# An antibody against the core-binding domain of XerC

The surface we are looking at is mostly helical and rich in charge, with glutamates and arginines lying among leucines and other nonpolar side chains. It belongs to the core-binding domain of the tyrosine recombinase XerC from Escherichia coli O1:K1 / APEC.

Here is the target: TDLHTDVERYLRYLSVERQLSPITLLNYQRQLEAIIHFASENGLQSWQQCDVTMVRNFAVRSRRKGLGAASLALRLSALRSFFDWLV

And here is our starting antibody Fv: VH: QVQLVQSGAEVKKPGSSVKVSCKASGGDFDKYNDHWVRQAPGQGLEYLGYINEYLVSTNYNEKFKGRVTITADKSTSTAYMELSSLRSEDTAVYYCARWGFLMTYDEEAYWGQGTMVTVSS VL: DVVMTQSPLSLPVTLGQPASISCRSSQSLTLDSGFTYLYWFQQRPGQSPRRLIYKVSNRDSGVPDRFSGSGSGTDFTLKISRVEAEDVGVYYCMQQFTLQITFGQGTKLEIK

Co-folded model of the target and the binder:
């Protein structure tokens, strides 16, 4: 499955079934766009290939790009929710 | 490649409504926001709102909230923008535009040809 | 709302010379050091707008490499390295950082 396709399906789930507000959907979209970009740079073709090492590397990169600890925690929380939904 | 074709020019009286259509051909309908932008004569661009049919989500410029309605018909690949309670200030060219909503790399943005709406007293 | 301020509003340029257009936002367009949601559009006389640059510095397909975008934070620049006759038109910056999408006032580029 294309990395974008799973994220698009998740955002539809959040919009239609969870009825999250447009601003909340935008915030989720932006967090997931960052991980899609990172995953694509590292050659992932599906989210099943994403392991704890890759998540750790993503966190390190986010901090180097200036993301604060609280913002990083929120980003990783959004990512965890996405992965739980994929299961 | 995507082509966006809009409905023809309209002349309207103050207080009435106008509905502009934007038919898309080509492309993947589920990957785009359909945006609406207007331009009064001699003026700059002003954003009106968008619809994302896949997410079942709309968003409107608060200046026009209550007067603008954006809808889409997936079966005909057509988006619509309706503006009610028209005033002379609403005289403008109305554009539809389309670009992706979730992108790590953007391709192109597509624009319709514009629809002139004239509101005359 | 995020206010987008362009300068200059009128830009006469000699053919073959460079042009530079400034765009300033009233707030940062970057969320948590991620992507920056700043875009540039060109509108030639009598035509629909056309996107030139997405996310600060990325050229859309088919846009000549004489166009380049740069900037960060609240200050952004569109440059044309060598102006051609076909570049006449109005240039707009736009932010898509908030749901209340806004454009700059436009910069009219003319050949003098």
């Amino acid at each position: 499955t294309d990395l974008h396709t799973d994220v698009e399906r998740y955002l539809r789930y959040l919009s239609v079934e969870r009825q999250l507000s447009p601003i909340t959907l935008l915030n989720y979209q932006r967090q997931l766009e960052a991980i899609i970009h990172f995953a694509s740079e590292n050659g992932l073709q599906s989210w099943q290939q994403c392991d704890v090492t890759m998540v750790r590397n993503f966190a390190v990169r986010s901090r180097r790009k200036g993301l604060g600890a609280a913002s990083l925690a929120l980003r990783l929380s959004a990512l965890r929710s996405f992965f739980d939904w994929l299961v | 490649q995507v082509q966006l074709v809009q409905s023809g020019a309209e002349v309207k009286k103050p207080g009435s409504s106008v509905k502009v259509s934007c038919k898309a051909s080509g492309g993947d309908f589920d990957k785009y926001n359909d945006h609406w932008v207007r331009q009064a004569p001699g003026q700059g661009l002003e954003y009106l709102g968008y619809i994302n049919e896949y997410l079942v989500s709309t968003n409107y410029n608060e200046k026009f909230k209550g007067r603008v309605t954006i809808t889409a018909d997936k079966s005909t690949s057509t988006a619509y923008m309706e503006l009610s309670s028209l005033r002379s200030e609403d005289t403008a060219v109305y554009y539809c535009a389309r670009w992706g909503f979730l992108m790590t790399y953007d391709e192109e943005a597509y624009w319709g040809q514009g629809t002139m709406v004239t509101v005359s007293s | 709302d995020v206010v987008m301020t362009q300068s200059p509003l009128s830009l006469p340029v000699t053919l073959g010379q460079p042009a530079s257009i400034s765009c300033r936002s009233s707030q940062s367009l970057t969320l948590d050091s991620g992507f920056t949601y700043l875009y540039w559009f060109q509108q030639r006389p009598g035509q629909s707008p056309r996107r030139l640059i997405y996310k600060v510095s990325n050229r859309d397909s088919g846009v000549p490499d004489r166009f380049s975008g740069s900037g960060s934070g609240t200050d952004f620049t569109l440059k044309i390295s060598r102006v051609e006759a076909e570049d006449v038109g109005v240039y707009y910056c736009m932010q898509q950082f908030t749901l209340q999408i806004t454009f700059g006032q436009g910069t009219k580029l003319e050949i003098k």

All structures and binding effects here are computed, not measured. H: and L: mark the antibody's heavy and light chains, residues without a prefix are the target's, and numbering is sequential along each chain. Each mutant is made from the running best and compared with it.

## The heavy-chain CDR3 and light-chain CDR1

We begin with H:Leu102→Phe and L:Phe35→His. The leucine rests against Glu8, Gln29 and Glu33, and L:Phe35 against His37. Given these mutations, the model would expect binding that is essentially unaltered, so we keep the starting design. H:Phe102 also reaches His4, Val7, Leu11 and Ile36, while L:His35 makes no lasting contact. Perhaps gain and loss cancel.

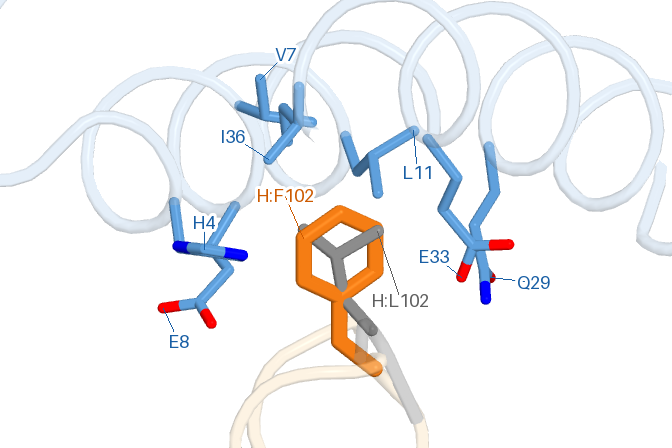
H:Leu102→Phe, with the old side chain in gray, the new in orange, and target residues including Glu8, Gln29 and Glu33 in blue. Dashes in these pictures mark polar contacts in a single prediction; only those that persist from model to model count as bonds in the text.

Next come H:Thr104→Arg and L:Phe35→Tyr. The threonine touches and hydrogen-bonds to His4, and the phenylalanine lies against His37. From what the model says, this pair likely enhances binding, and the mutant becomes the running best. The arginine stays against His4 and adds a salt bridge to Asp2, while the tyrosine only grazes His37. Charge pairing is a plausible reason, though we cannot separate the two mutations.

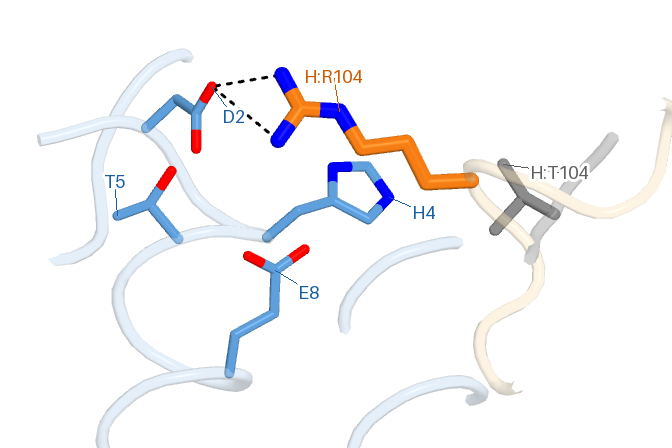
H:Thr104→Arg near Asp2, His4, Thr5 and Glu8, with the old binder laid onto the new pose.

## Around Glu8, Leu11 and Arg12

Now take H:Tyr54→Trp with L:Phe97→Val. The tyrosine sits on Glu8 and Arg12, with a backbone hydrogen bond to the latter, and the phenylalanine makes a backbone hydrogen bond to Arg30. For this pair, the model expects binding to fall. Both bonds survive and the tryptophan even reaches Arg9, but H:Leu55 loses Arg12 and H:Leu102 loses Glu8. The larger ring may be unsettling its neighbors.

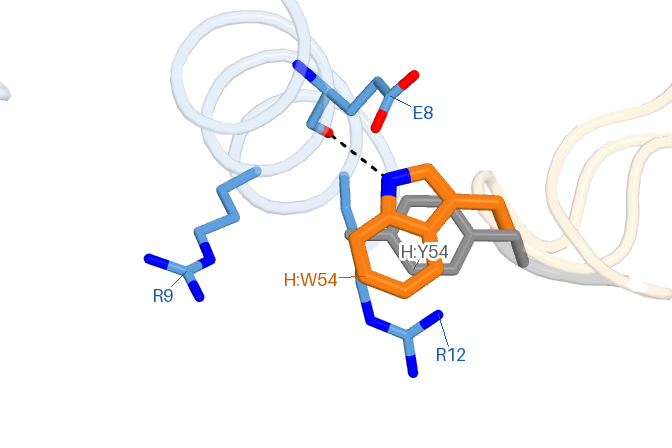
H:Tyr54→Trp beside Glu8, Arg9 and Arg12.

What about H:Phe101→Trp and H:Met103→Leu? The old residues make backbone hydrogen bonds to Gln29 and Glu33 respectively, and the methionine also leans on Glu33. The sequence containing both mutations is predicted to bind about as tightly as before, and we set it aside. Those contacts persist, and the tryptophan settles against Glu8, Leu11 and Gln29. However, H:Tyr105 loses a hydrogen bond to Glu8, which may offset the extra packing.

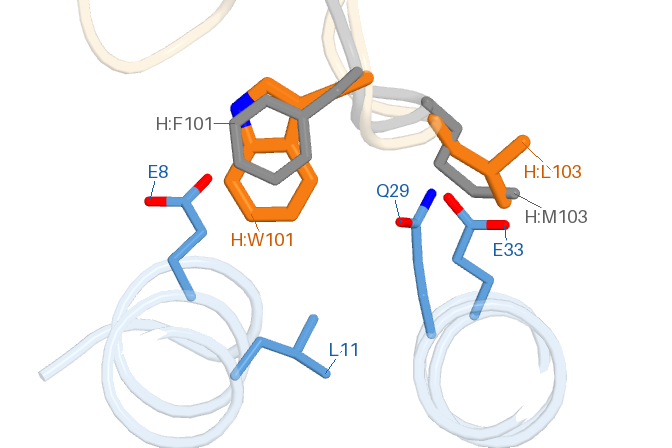
H:Phe101→Trp and H:Met103→Leu with Glu8, Leu11, Gln29 and Glu33.

Our next mutant replaces two leucines, through H:Leu102→Met and L:Leu31→Asp. The first touches Glu8, Gln29 and Glu33, and the second Arg30. Per the model, the pair probably enhances recognition of the target, so we carry both forward. The methionine adds Leu11, the aspartate stays against Arg30, and hydrogen bonds appear from L:Ser33 to Arg75 and from L:Tyr37 to Arg30. A flexible nonpolar chain may fit well here, and a negative charge may suit Arg30 even without a salt bridge.

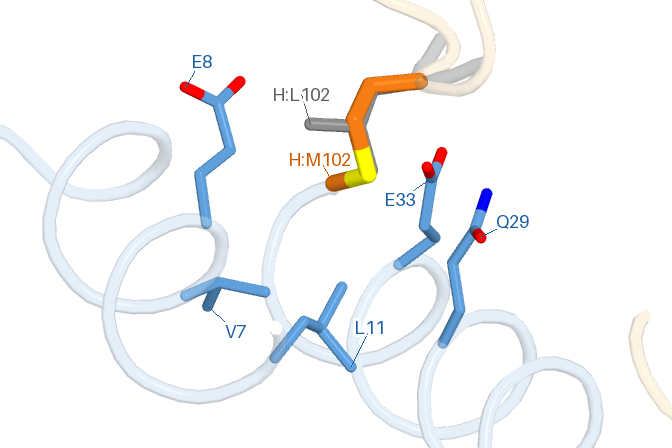
H:Leu102→Met among Val7, Glu8, Leu11, Gln29 and Glu33.

Consider H:Leu55→Tyr with L:Ser33→Val. The leucine covers Leu11 and Arg12 and makes a backbone hydrogen bond to Ser15, while the serine has that bond to Arg75. Owing to these mutations, the modelled complex weakens. The tyrosine adds contact with Glu8, and the valine meets Ala34 and Arg75 but has no hydroxyl to offer. H:Phe101 also loses its bond to Gln29, so the new packing may not repay the lost hydrogen bonds.

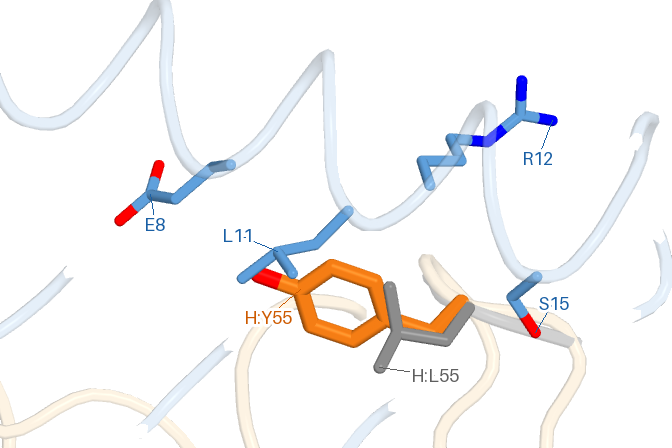
H:Leu55→Tyr beside Glu8, Leu11, Arg12 and Ser15.

## Glu33, His37 and the target's N-terminal end

We turn to H:Met103→Glu and L:Tyr35→Phe. The methionine has its packing and backbone bond at Glu33, and the tyrosine just brushes His37. Given this pair, the model would expect binding that is much the same, and the running best stands. The glutamate hydrogen-bonds to His37, and the phenylalanine rests there too. But the new negative charge lies close to Glu33, and repulsion could cancel the benefit.

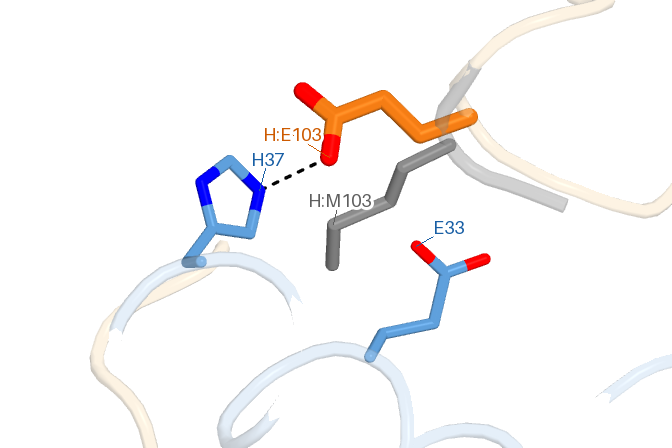
H:Met103→Glu with Glu33 and His37.

Next are H:Arg104→Gly and L:Tyr37→Asp. In the running best, the arginine touches His4 and forms salt bridges with Asp2 and Glu8, while the tyrosine lies against Arg30 and hydrogen-bonds to it. From what the model says, these mutations likely diminish binding by a large margin. The glycine has no lasting contact, and H:Met102 slips off Glu8 and Leu11. The aspartate does form a salt bridge with Arg30, but that apparently cannot replace what the two larger side chains provide.

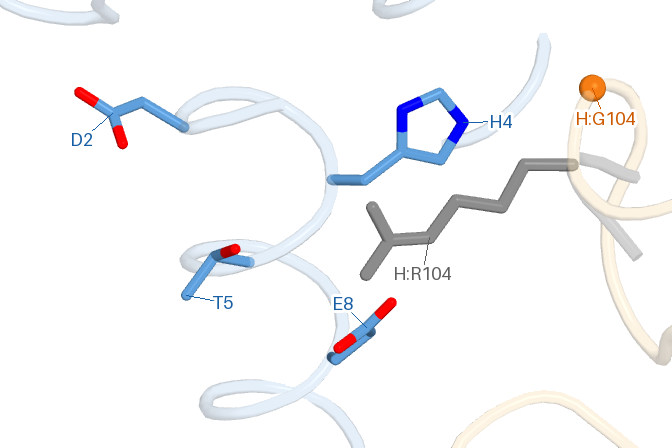
H:Arg104→Gly near Asp2, His4, Thr5 and Glu8.

Now H:Met103→Leu is paired with L:Tyr35→Phe, again changing the residues on Glu33 and at the edge of His37. For this combination, the model expects binding to fall slightly. The leucine preserves the methionine's contacts, but the phenylalanine has no steady partner. H:Arg104 also loses its salt bridge to Asp2, which may account for the small cost.

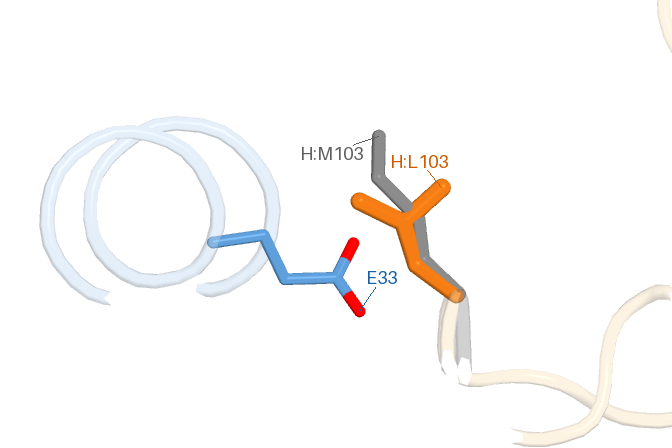
H:Met103→Leu beside Glu33.

## The heavy-chain CDR2

Here we have H:Val56→Phe and L:Tyr37→Gln. The valine touches Val16, and the tyrosine holds Arg30 through packing and a hydrogen bond. The sequence containing this pair is expected to bind with roughly unchanged tightness, so neither mutation is kept. The phenylalanine spans Arg12 and Val16, while the glutamine scarcely reaches Arg30. Broader packing in one place may balance a looser hold in another.

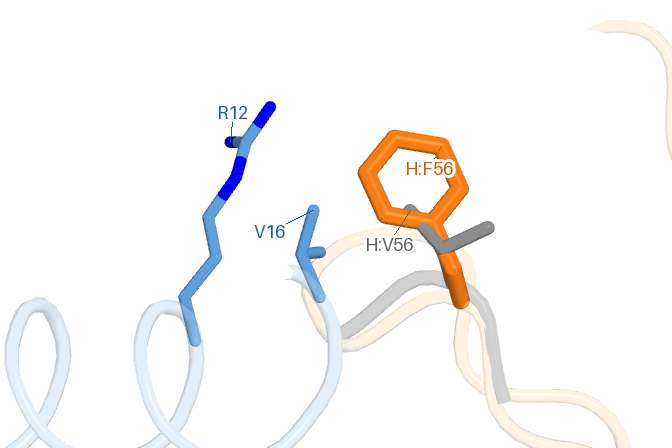
H:Val56→Phe with Arg12 and Val16.

Then comes H:Tyr54→Trp with H:Met102→His. The tyrosine lies on Glu8 and Arg12, and the methionine on Glu8, Leu11, Gln29 and Glu33. Per the model, this probably impairs recognition of the target. The tryptophan again reaches Arg9 and hydrogen-bonds to the backbone of Glu8. The histidine hydrogen-bonds to Glu33 but gives up the methionine's other partners. Either the bulkier ring or the lost packing could be responsible.

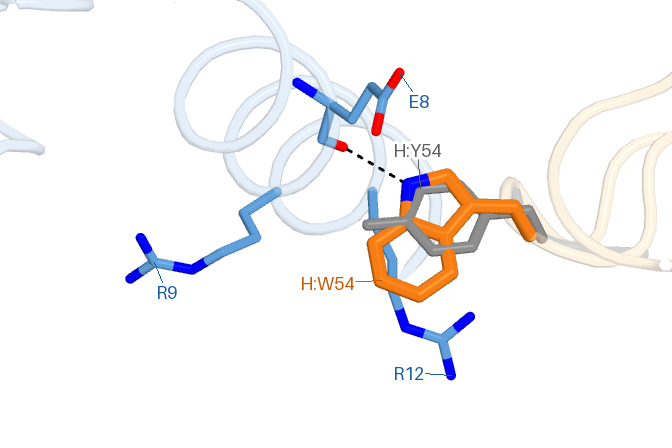
H:Tyr54→Trp against Glu8, Arg9 and Arg12.

## Around Gln29, Arg30 and Arg75

Take H:Phe101→Trp together with H:Ala109→Asn. The phenylalanine has its backbone bond to Gln29, and the alanine makes no persistent contact with the target. Owing to this pair, the complex is predicted to strengthen slightly, giving us a new running best. The tryptophan keeps that bond and covers Glu8, Leu11 and Gln29, and H:Tyr105 engages Glu8. The asparagine stays off the target. Since the same tryptophan brings no clear gain alongside H:Leu103, any benefit seems to depend on its surroundings.

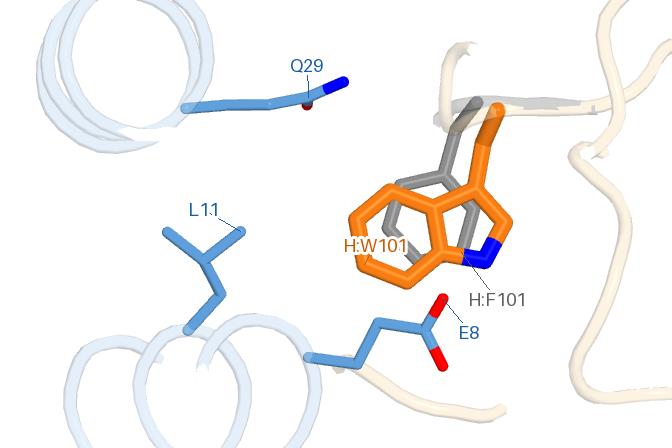
H:Phe101→Trp among Glu8, Leu11 and Gln29.

Now we have H:Met102→Asp and L:Asp31→Thr. The methionine currently touches Glu8, Gln29 and Glu33, and L:Asp31 touches Arg30. Given these mutations, the model would expect binding that is diminished. H:Asp102 retains only Glu8, placing like charges together, which is probably unfavorable. The threonine still meets Arg30, but L:Tyr37 loses its hydrogen bond there.

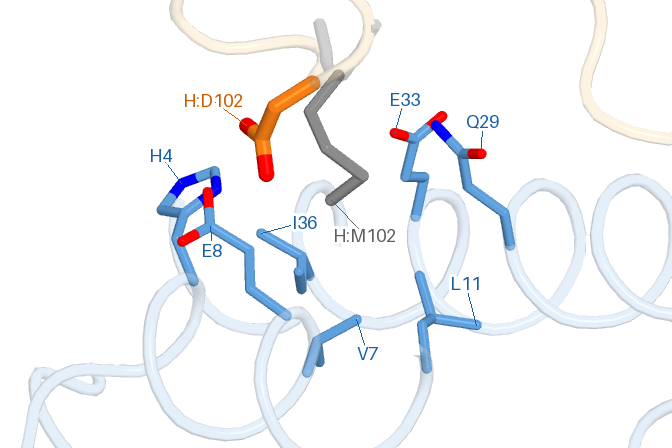
H:Met102→Asp with target residues including Glu8, Leu11, Gln29 and Glu33.

What about H:Tyr54→Ile with L:Asp32→Thr? The tyrosine rests on Glu8 and Arg12, and the aspartate on Leu67. From what the model says, the pair likely diminishes binding slightly. The threonine keeps Leu67 and adds hydrogen bonds to Gln31 and Arg75, while the isoleucine retains only the backbone bond to Arg12. Losing the ring's packing may just outweigh the new bonds.

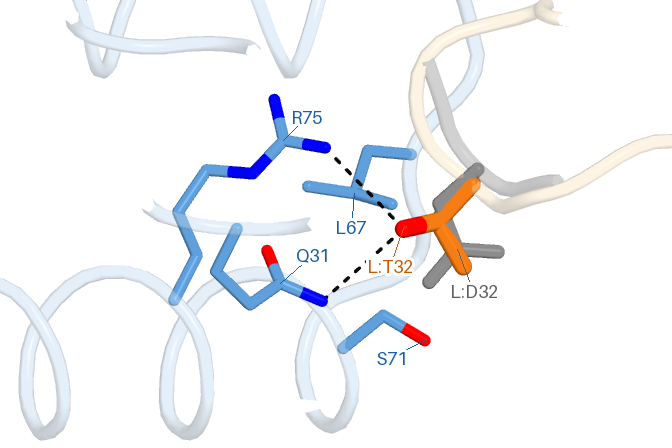
L:Asp32→Thr near Gln31, Leu67, Ser71 and Arg75.

## The whole interface

The best design overall carries H:Phe101→Trp, H:Leu102→Met, H:Thr104→Arg, H:Ala109→Asn, L:Leu31→Asp and L:Phe35→Tyr. It is predicted to bind far better than the starting antibody, and its interface is modelled with confidence.

Here is its sequence: VH: QVQLVQSGAEVKKPGSSVKVSCKASGGDFDKYNDHWVRQAPGQGLEYLGYINEYLVSTNYNEKFKGRVTITADKSTSTAYMELSSLRSEDTAVYYCARWGWMMRYDEENYWGQGTMVTVSS VL: DVVMTQSPLSLPVTLGQPASISCRSSQSLTDDSGYTYLYWFQQRPGQSPRRLIYKVSNRDSGVPDRFSGSGSGTDFTLKISRVEAEDVGVYYCMQQFTLQITFGQGTKLEIK

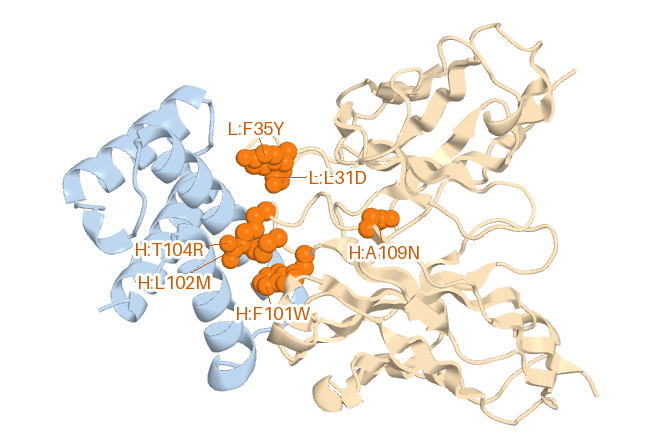
The whole final complex, with the target in pale blue, the binder in pale orange, and side chains that differ from the start as orange spheres.

So what does this target want? The mutations come in pairs, so each single preference is an inference. In the heavy-chain CDR3, the predictions favor a positive charge at H:104, facing Asp2 and Glu8, and a nonpolar side chain such as methionine at H:102. More tentatively, they favor tryptophan at H:101. In the heavy-chain CDR2, they favor keeping H:Tyr54 and H:Leu55 over Glu8, Leu11 and Arg12.

On the light chain, the favored arrangement surrounds Arg30 with L:Asp31, L:Tyr37 and backbone hydrogen bonds from L:Gln96 and L:Phe97. A small hydroxyl side chain at L:33 suits Arg75, and nonpolar L:Leu99 covers Pro22, Ile23 and Leu26.

The predictions argue against stripping away the side chain at H:104, putting aspartate or histidine at H:102, or enlarging H:54 and H:55, even when the larger residue touches more of the target.